The target was a GGDEF domain-containing protein from Clostridioides difficile.

Target sequence: MILFKRISNPTYTDFANTDYLTGLKNRNAFEIDMNNLNNSNLKNLISIISIDLDGLKKINDKFGHQTGDLYIKQASKIIQYVINKKYIVYRIGGDEYIIILKNLSHKEINNIINNINLKIVEENSTNELKLSMSIGYAIFDEKVDVSLFDTYRRADSQMYDNKRKINKQYQ

Starting binder sequence: MKKLSSSTVKSLVKKILPVIKKMLKNGPDNTDIMIIIRQLLSGLDPETTKKLVKELRKIIDEEAED

Here is the predicted structure of the unmutated complex.
């Protein structure tokens, strides 16, 4: 698929479409890919996972931005390990990642999310810097979504709901 | 950190199994349960954690094949 070809050829348009710190596709690439999918016959097959890193500001403030960069890189490695090049992963903000999924059921998407969470537990058992992510997802639903950007907003909303639950646990 | 014997790990997995299967069956929703499981598993020693993660991953992968 053309999207996977762009990932496998990193010298192609790298600065415009690639996040230097992680090697993932960036916000510009995400917006282009979302517009292309939204205007295609694939629109109703699309699901989106939204991920936010918990505590990045606190890590930057306490340990400096080099440590924050290591935190971002570790998160990227966990996500890419679980996704294993099957889907496209984006980093669109300092602490935000997106995964665009195609033709998956709720059960299959929950399996991906569950495996990300288990990988975090595994990595945290040996790493001094403990990783935490807030995760949400949505499947395109023509009853409530006008465009795939609405689907993204619903995934983002679920992610924030989960973030609030995590923050209450770490008071 | 808390260390658990292999028999205790197996017993814990058996108690968690219905929760995991319910999450997988019920669909989209319940990242709350995985957050709780992450908290439950935190604070265990690395060896116990790896054993538990290995068993839980098998269950999750098997249920997703359906």
């Amino acid at each position: 698929m053309i999207l996977f070809k762009r990932i496998s050829n990193p010298t192609y348009t790298d600065f415009a479409n690639t996040d230097y710190l992680t090697g993932l596709k960036n916000r510009n690439a995400f917006e282009i890919d979302m517009n292309n999918l939204n205007n295609s016959n694939l629109k109703n097959l699309i699901s989106i996972i939204s991920i936010d890193l918990d505590g990045l500001k606190k890590i930057n403030d306490k340990f400096g931005h080099q440590t924050g960069d290591l935190y971002i890189k570790q998160a990227s490695k966990i996500i890419q390990y679980v996704i294993n090049k099957k889907y496209i992963v984006y980093r669109i903000g300092g602490d935000e990642y997106i995964i665009i999924l195609k033709n998956l059921s709720h059960k299959e998407i929950n399996n991906i999310i569950n495996n990300i969470n288990l990988k975090i537990v595994e990595e945290n058992s040996t790493n001094e810097l403990k990783l935490s992510m807030s995760i949400g997802y949505a499947i395109f639903d023509e009853k409530v979504d006008v465009s795939l950007f609405d689907t993204y907003r619903r995934a983002d909303s679920q992610m924030y709901d989960n973030k609030r639950k995590i923050n209450k646990q770490y008071q | 950190m808390k260390k658990l014997s292999s028999s205790t790990v197996k017993s814990l997995v058996k108690k968690i199994l219905p929760v995991i299967k319910k999450m997988l069956k019920n669909g989209p929703d319940n990242t709350d349960i995985m957050i709780i499981i992450r908290q439950l598993l935190s604070g265990l020693d690395p060896e116990t954690t790896k054993k538990l993660v290995k068993e839980l991953r098998k269950i999750i992968d098997e249920e997703a094949e359906d």

No binding was measured, and every structure and outcome described here is a computational prediction.

## Round 1: G27L and V53S

Binder Gly27, in a loop, grazed target Asn110, while Val53 in helix 3 rested against target Val121. With G27L and V53S, predicted affinity fell, and the starting design was kept. The variant could not be placed reliably on the target. A bulkier loop residue or a polar serine facing a hydrophobic patch could have been responsible.

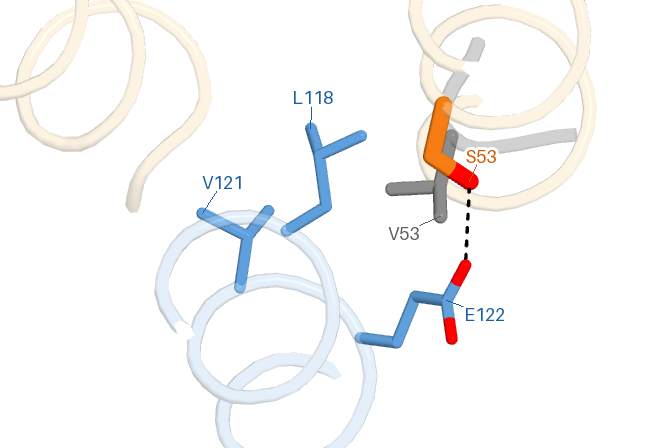
V53S near target Leu118, Val121 and Glu122, with the old side chain gray, the new one orange and target residues blue. These views use one predicted model apiece and draw its polar contacts as dashes; the discussion ignores those that don't recur across predictions.

## Round 2: D32A and D66Y

Binder Asp32 in helix 2 formed a salt bridge with target Lys165, and the terminal Asp66 brushed target Lys107. The D32A and D66Y variant was predicted to bind about as well as the starting design and was not adopted. Ala32 had no lasting contact, Tyr66 remained peripheral, and binder Arg38 lost its hydrogen bonds to target Asn117 and Met133. These polar links appeared dispensable, perhaps because water could replace them.

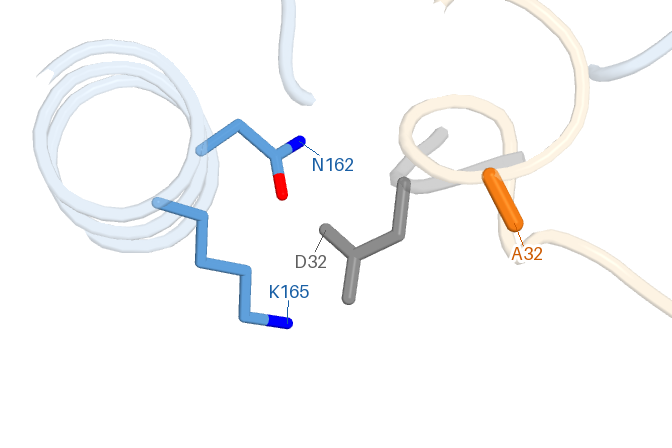
D32A beside target Asn162 and Lys165.

## Round 3: I59V

I59V shortened a helix 3 residue that had no stable contact with the target. The predicted effect was neutral, and the change was dropped. Valine likewise stayed off the interface, which probably explained the tolerance.

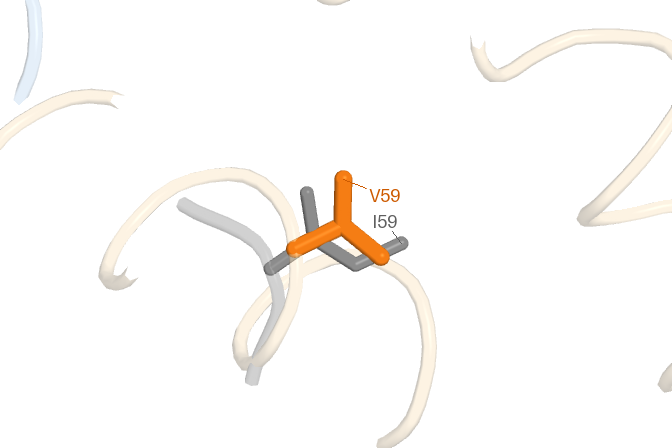
I59V, with no target residue close enough to draw.

## Round 4: T49V

Binder Thr49 in helix 3 lay against target Val121 and Ser125. Compared with the starting design, T49V produced tighter predicted binding and became the best design so far. Val49 touched only Ser125, while binder Thr31 reached target Ile166 and Asp29 replaced Asp32 as the partner of target Lys165. Exchanging a hydroxyl for a methyl may have suited the nonpolar surroundings, although the local contacts did not explain the gain.

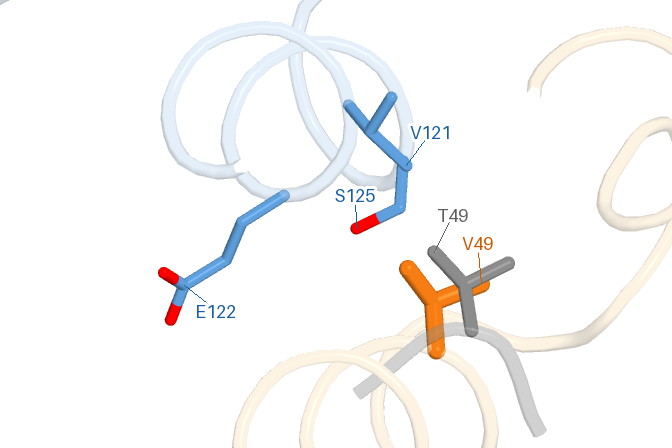
T49V near target Val121, Glu122 and Ser125.

## Round 5: L24Q, P28A and D32Q

Binder Leu24 in helix 1 skimmed target Asn110 and Asn114, loop residue Pro28 leaned on target Tyr137 and Gln158, and Asp32 only grazed target Lys165. Together, L24Q, P28A and D32Q were predicted to weaken binding and were discarded. No dependable bound arrangement emerged. Losing a hydrophobic leucine or loosening the loop might have unsettled the binder, but no change was tested alone.

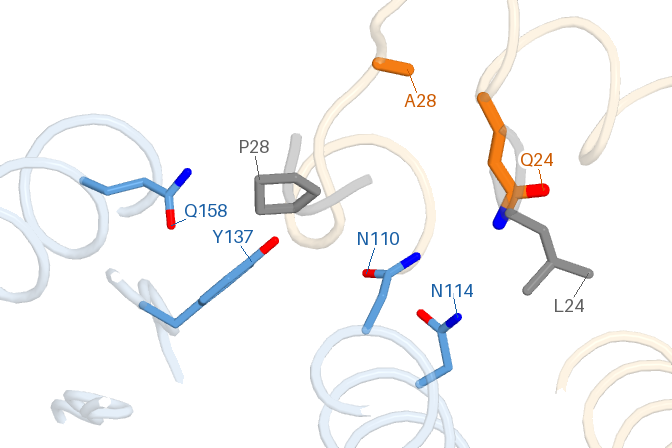
P28A and L24Q, laid onto the earlier design's pose, near target Asn110, Asn114, Tyr137 and Gln158.

## Round 6: N30P

Binder Asn30, early in helix 2, made glancing contact with target Asn114 and Asn117. The N30P form was predicted to grip the target more tightly and was carried forward. Pro30 settled against target Asn110, Ile113 and Asn114, and the Asp32 salt bridge returned. Proline is well tolerated at the start of a helix, and its ring probably supplied a rigid, nonpolar surface for Ile113.

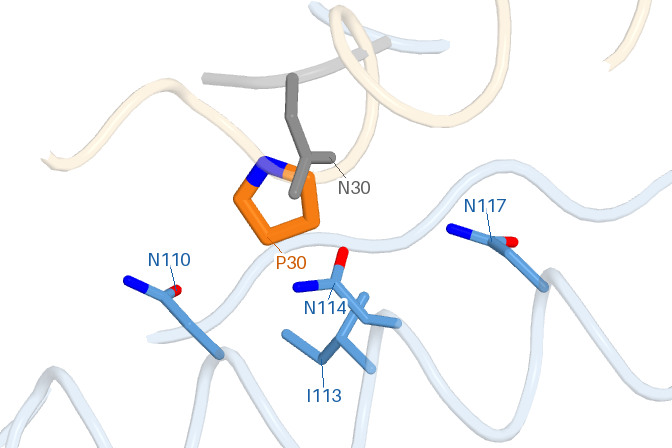
N30P with target Asn110, Ile113, Asn114 and Asn117.

## Round 7: M34Y

Binder Met34 in helix 2 touched target Asn117 and Ile166. With M34Y, predicted affinity rose sharply, giving a new best design so far. Tyr34 kept both partners and added target Val121, which binder Ile37 now also reached. The broad ring probably filled the space between the target helices more fully than flexible methionine had.

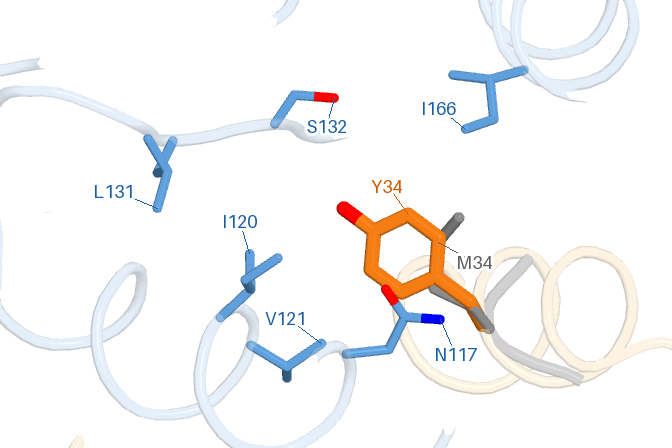
M34Y among target Asn117, Ile120, Val121, Leu131, Ser132 and Ile166.

## Round 8: N26E, E63F and D66Q

Binder Asn26 in helix 1 had no persistent target contact, while Glu63 in helix 3 and Asp66 lay just within reach of target Lys107. The N26E, E63F and D66Q variant was judged a better binder in the prediction, and all three changes were retained. Glu26 remained off the interface, but Phe63 and Gln66 formed backbone hydrogen bonds with Lys107. Phe63 also lay against that lysine, whose long aliphatic stem can suit an aromatic ring. The individual contributions were not separated.

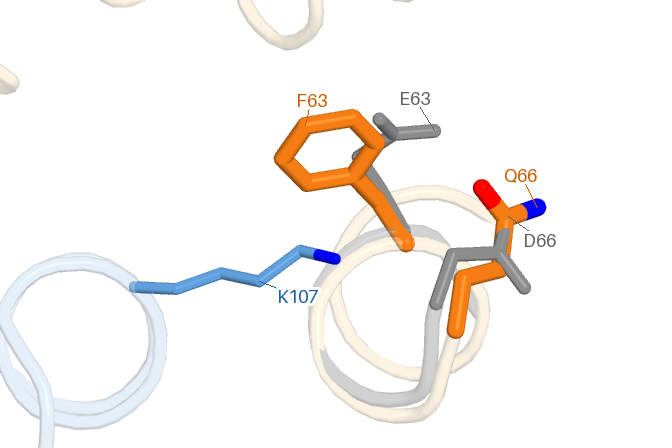
E63F and D66Q beside target Lys107.

## Round 9: S7A

Binder Ser7 in helix 1 lay away from the interface. In a word, the predicted effect of S7A was neutral, so serine stayed. Alanine made no lasting target contact either, and any benefit to the helix was apparently too small to matter.

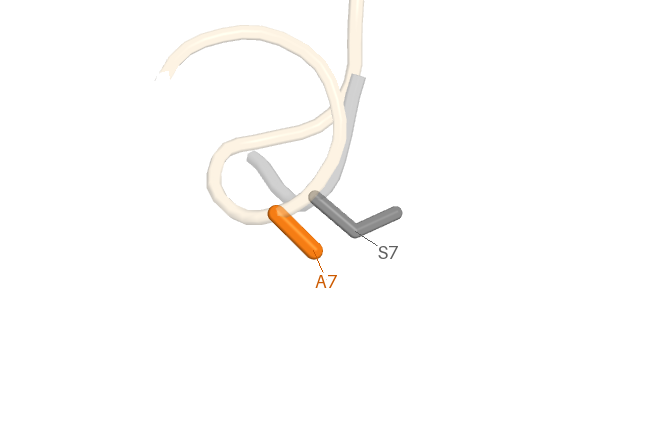
S7A, with no target residue in drawing range.

## Round 10: I60V and D61G

In binder helix 3, Ile60 contacted target Asn111, Asn114 and Leu118, and Asp61 hydrogen-bonded to target Asn115. Against the best design so far, I60V with D61G gave looser predicted binding and was set aside. Val60 no longer reached Leu118, Gly61 merely brushed Asn111, and the hydrogen bond between Phe63 and target Lys107 disappeared. Either change could have loosened this end of the helix.

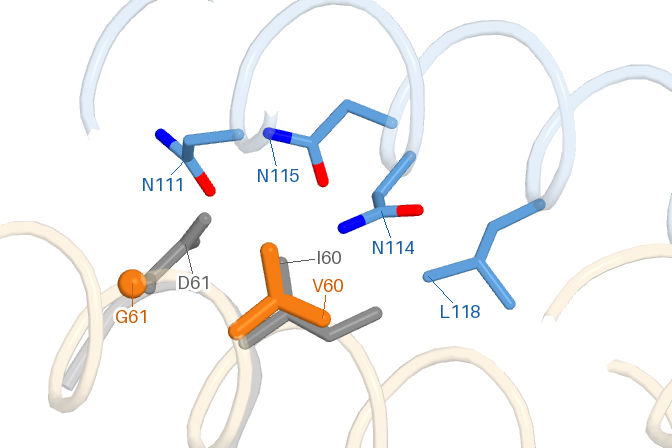
I60V and D61G facing target Asn111, Asn114, Asn115 and Leu118.

## Round 11: D61G

D61G alone replaced the binder aspartate that bonded to target Asn115. The prediction marked it as a poorer binder, and Asp61 was kept. Both the Asn115 bond and the Phe63 bond to target Lys107 were again lost. In this setting glycine sufficed to do harm, probably by removing a polar anchor and making the helix more flexible.

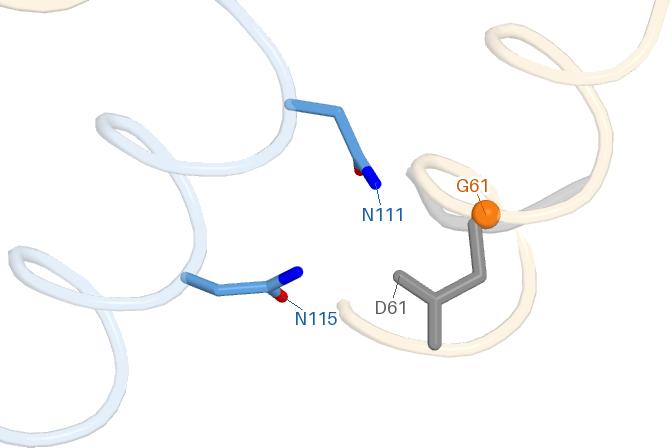
D61G opposite target Asn111 and Asn115.

## Round 12: E47K

E47K reversed the charge of a helix 3 residue with no regular target partner. This form was expected to hold the target about as tightly and was not taken further. Lys47 found no partner either, suggesting that charge mattered little here.

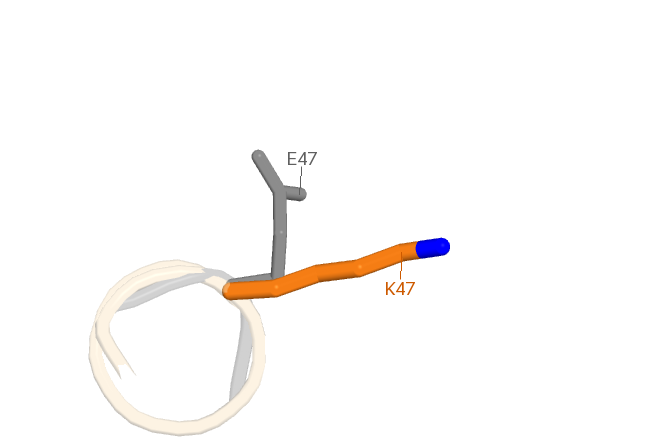
E47K, with no target residue near enough to show.

## Round 13: P28K and I60V

Binder Pro28 had by now lost its target contacts, while Ile60 still met target Asn111, Asn114 and Leu118. With P28K and I60V, predicted affinity rose, and both were carried forward. Lys28 made no stable contact, Val60 retained Asn114 and Leu118, and binder Val53 gained Leu118. The smaller valine may have let helix 3 seat differently when Asp61 was present, but an indirect effect of Lys28 was also possible.

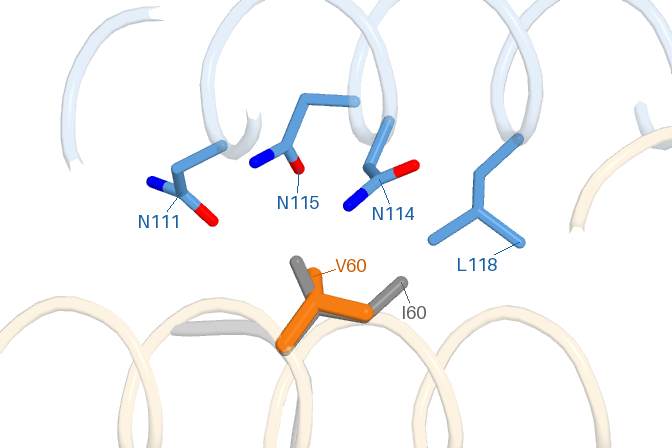
I60V near target Asn111, Asn114, Asn115 and Leu118.

## Round 14: R57V and D61G

Binder Arg57 in helix 3 hydrogen-bonded to target Asn115 and formed a salt bridge with target Glu122, while Asp61 bonded to target Asn111 and Asn115. The R57V and D61G variant was judged roughly equivalent in predicted binding and was not adopted. Val57 took over the Leu118 contact from Val60, and Gly61 made a backbone hydrogen bond with Asn111. These interactions may have offset the polar losses, so the cost of glycine seemed to depend on its neighbours.

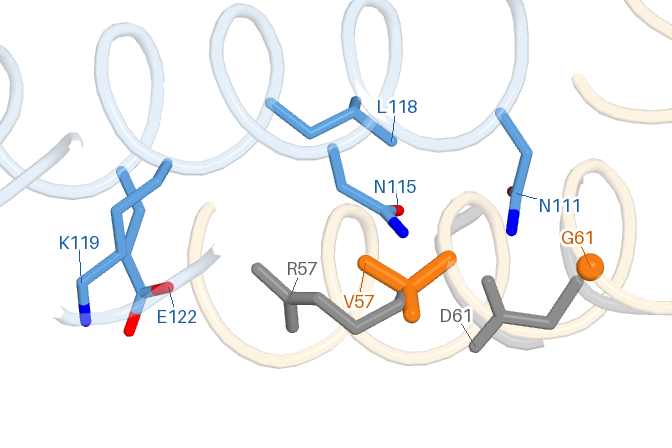
R57V and D61G with target Asn111, Asn115, Leu118, Lys119 and Glu122.

## Round 15: R38A

Binder Arg38 in helix 2 now lay against target Tyr170 and hydrogen-bonded to it. R38A was predicted to make little difference, and arginine was retained. Ala38 had no lasting contact, while binder Leu41 regained target Val121. Having switched partners between designs, the arginine was probably never a firm anchor.

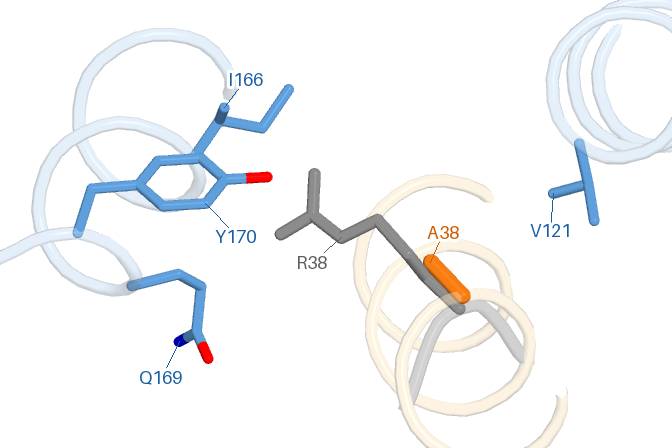
R38A near target Val121, Ile166, Gln169 and Tyr170.

## Round 16: I36V

Binder Ile36 in helix 2 did not consistently touch the target. Compared with the best design so far, I36V gave similar predicted binding and was left out. Valine also stayed clear of the target and presumably preserved the binder's own packing.

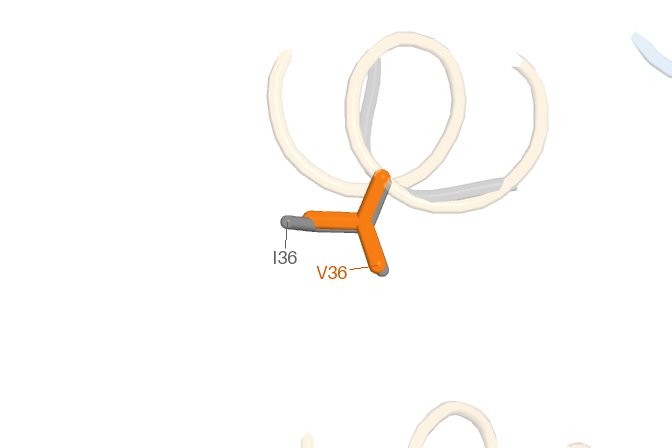
I36V, with no target residue close enough to appear.

## The final design

The best design overall came from round 13 and carried N26E, P28K, N30P, M34Y, T49V, I60V, E63F and D66Q. It was predicted to bind far better than the starting design, with a confidently modelled interface.

Final binder sequence: MKKLSSSTVKSLVKKILPVIKKMLKEGKDPTDIYIIIRQLLSGLDPETVKKLVKELRKIVDEFAEQ

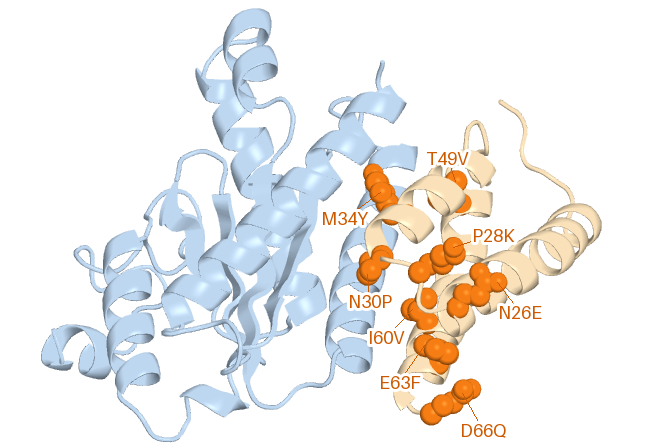
The final complex, with the target pale blue, the binder pale orange and side chains differing from the start as orange spheres.

The predictions favored nonpolar coverage of the target helix bearing Ile113, Leu118 and Val121. The best support was for tyrosine at binder position 34, followed by proline at 30 and valine at 49, each tested alone. Binder Ile37, Val53, Leu56 and Val60 completed this surface. Around it, Asp61 bonded to target Asn111 and Asn115, Thr31 and Ile35 met the helix bearing target Lys165, and Phe63 lay on target Lys107, although its benefit was seen only in combination.

The polar contacts of binder Asp32 and Arg38 appeared optional, and single changes away from the interface achieved little. The predictions disfavored glycine at 61 without compensating contacts and, less specifically, the combinations that made Leu24 or Val53 polar while also altering the loop before helix 2.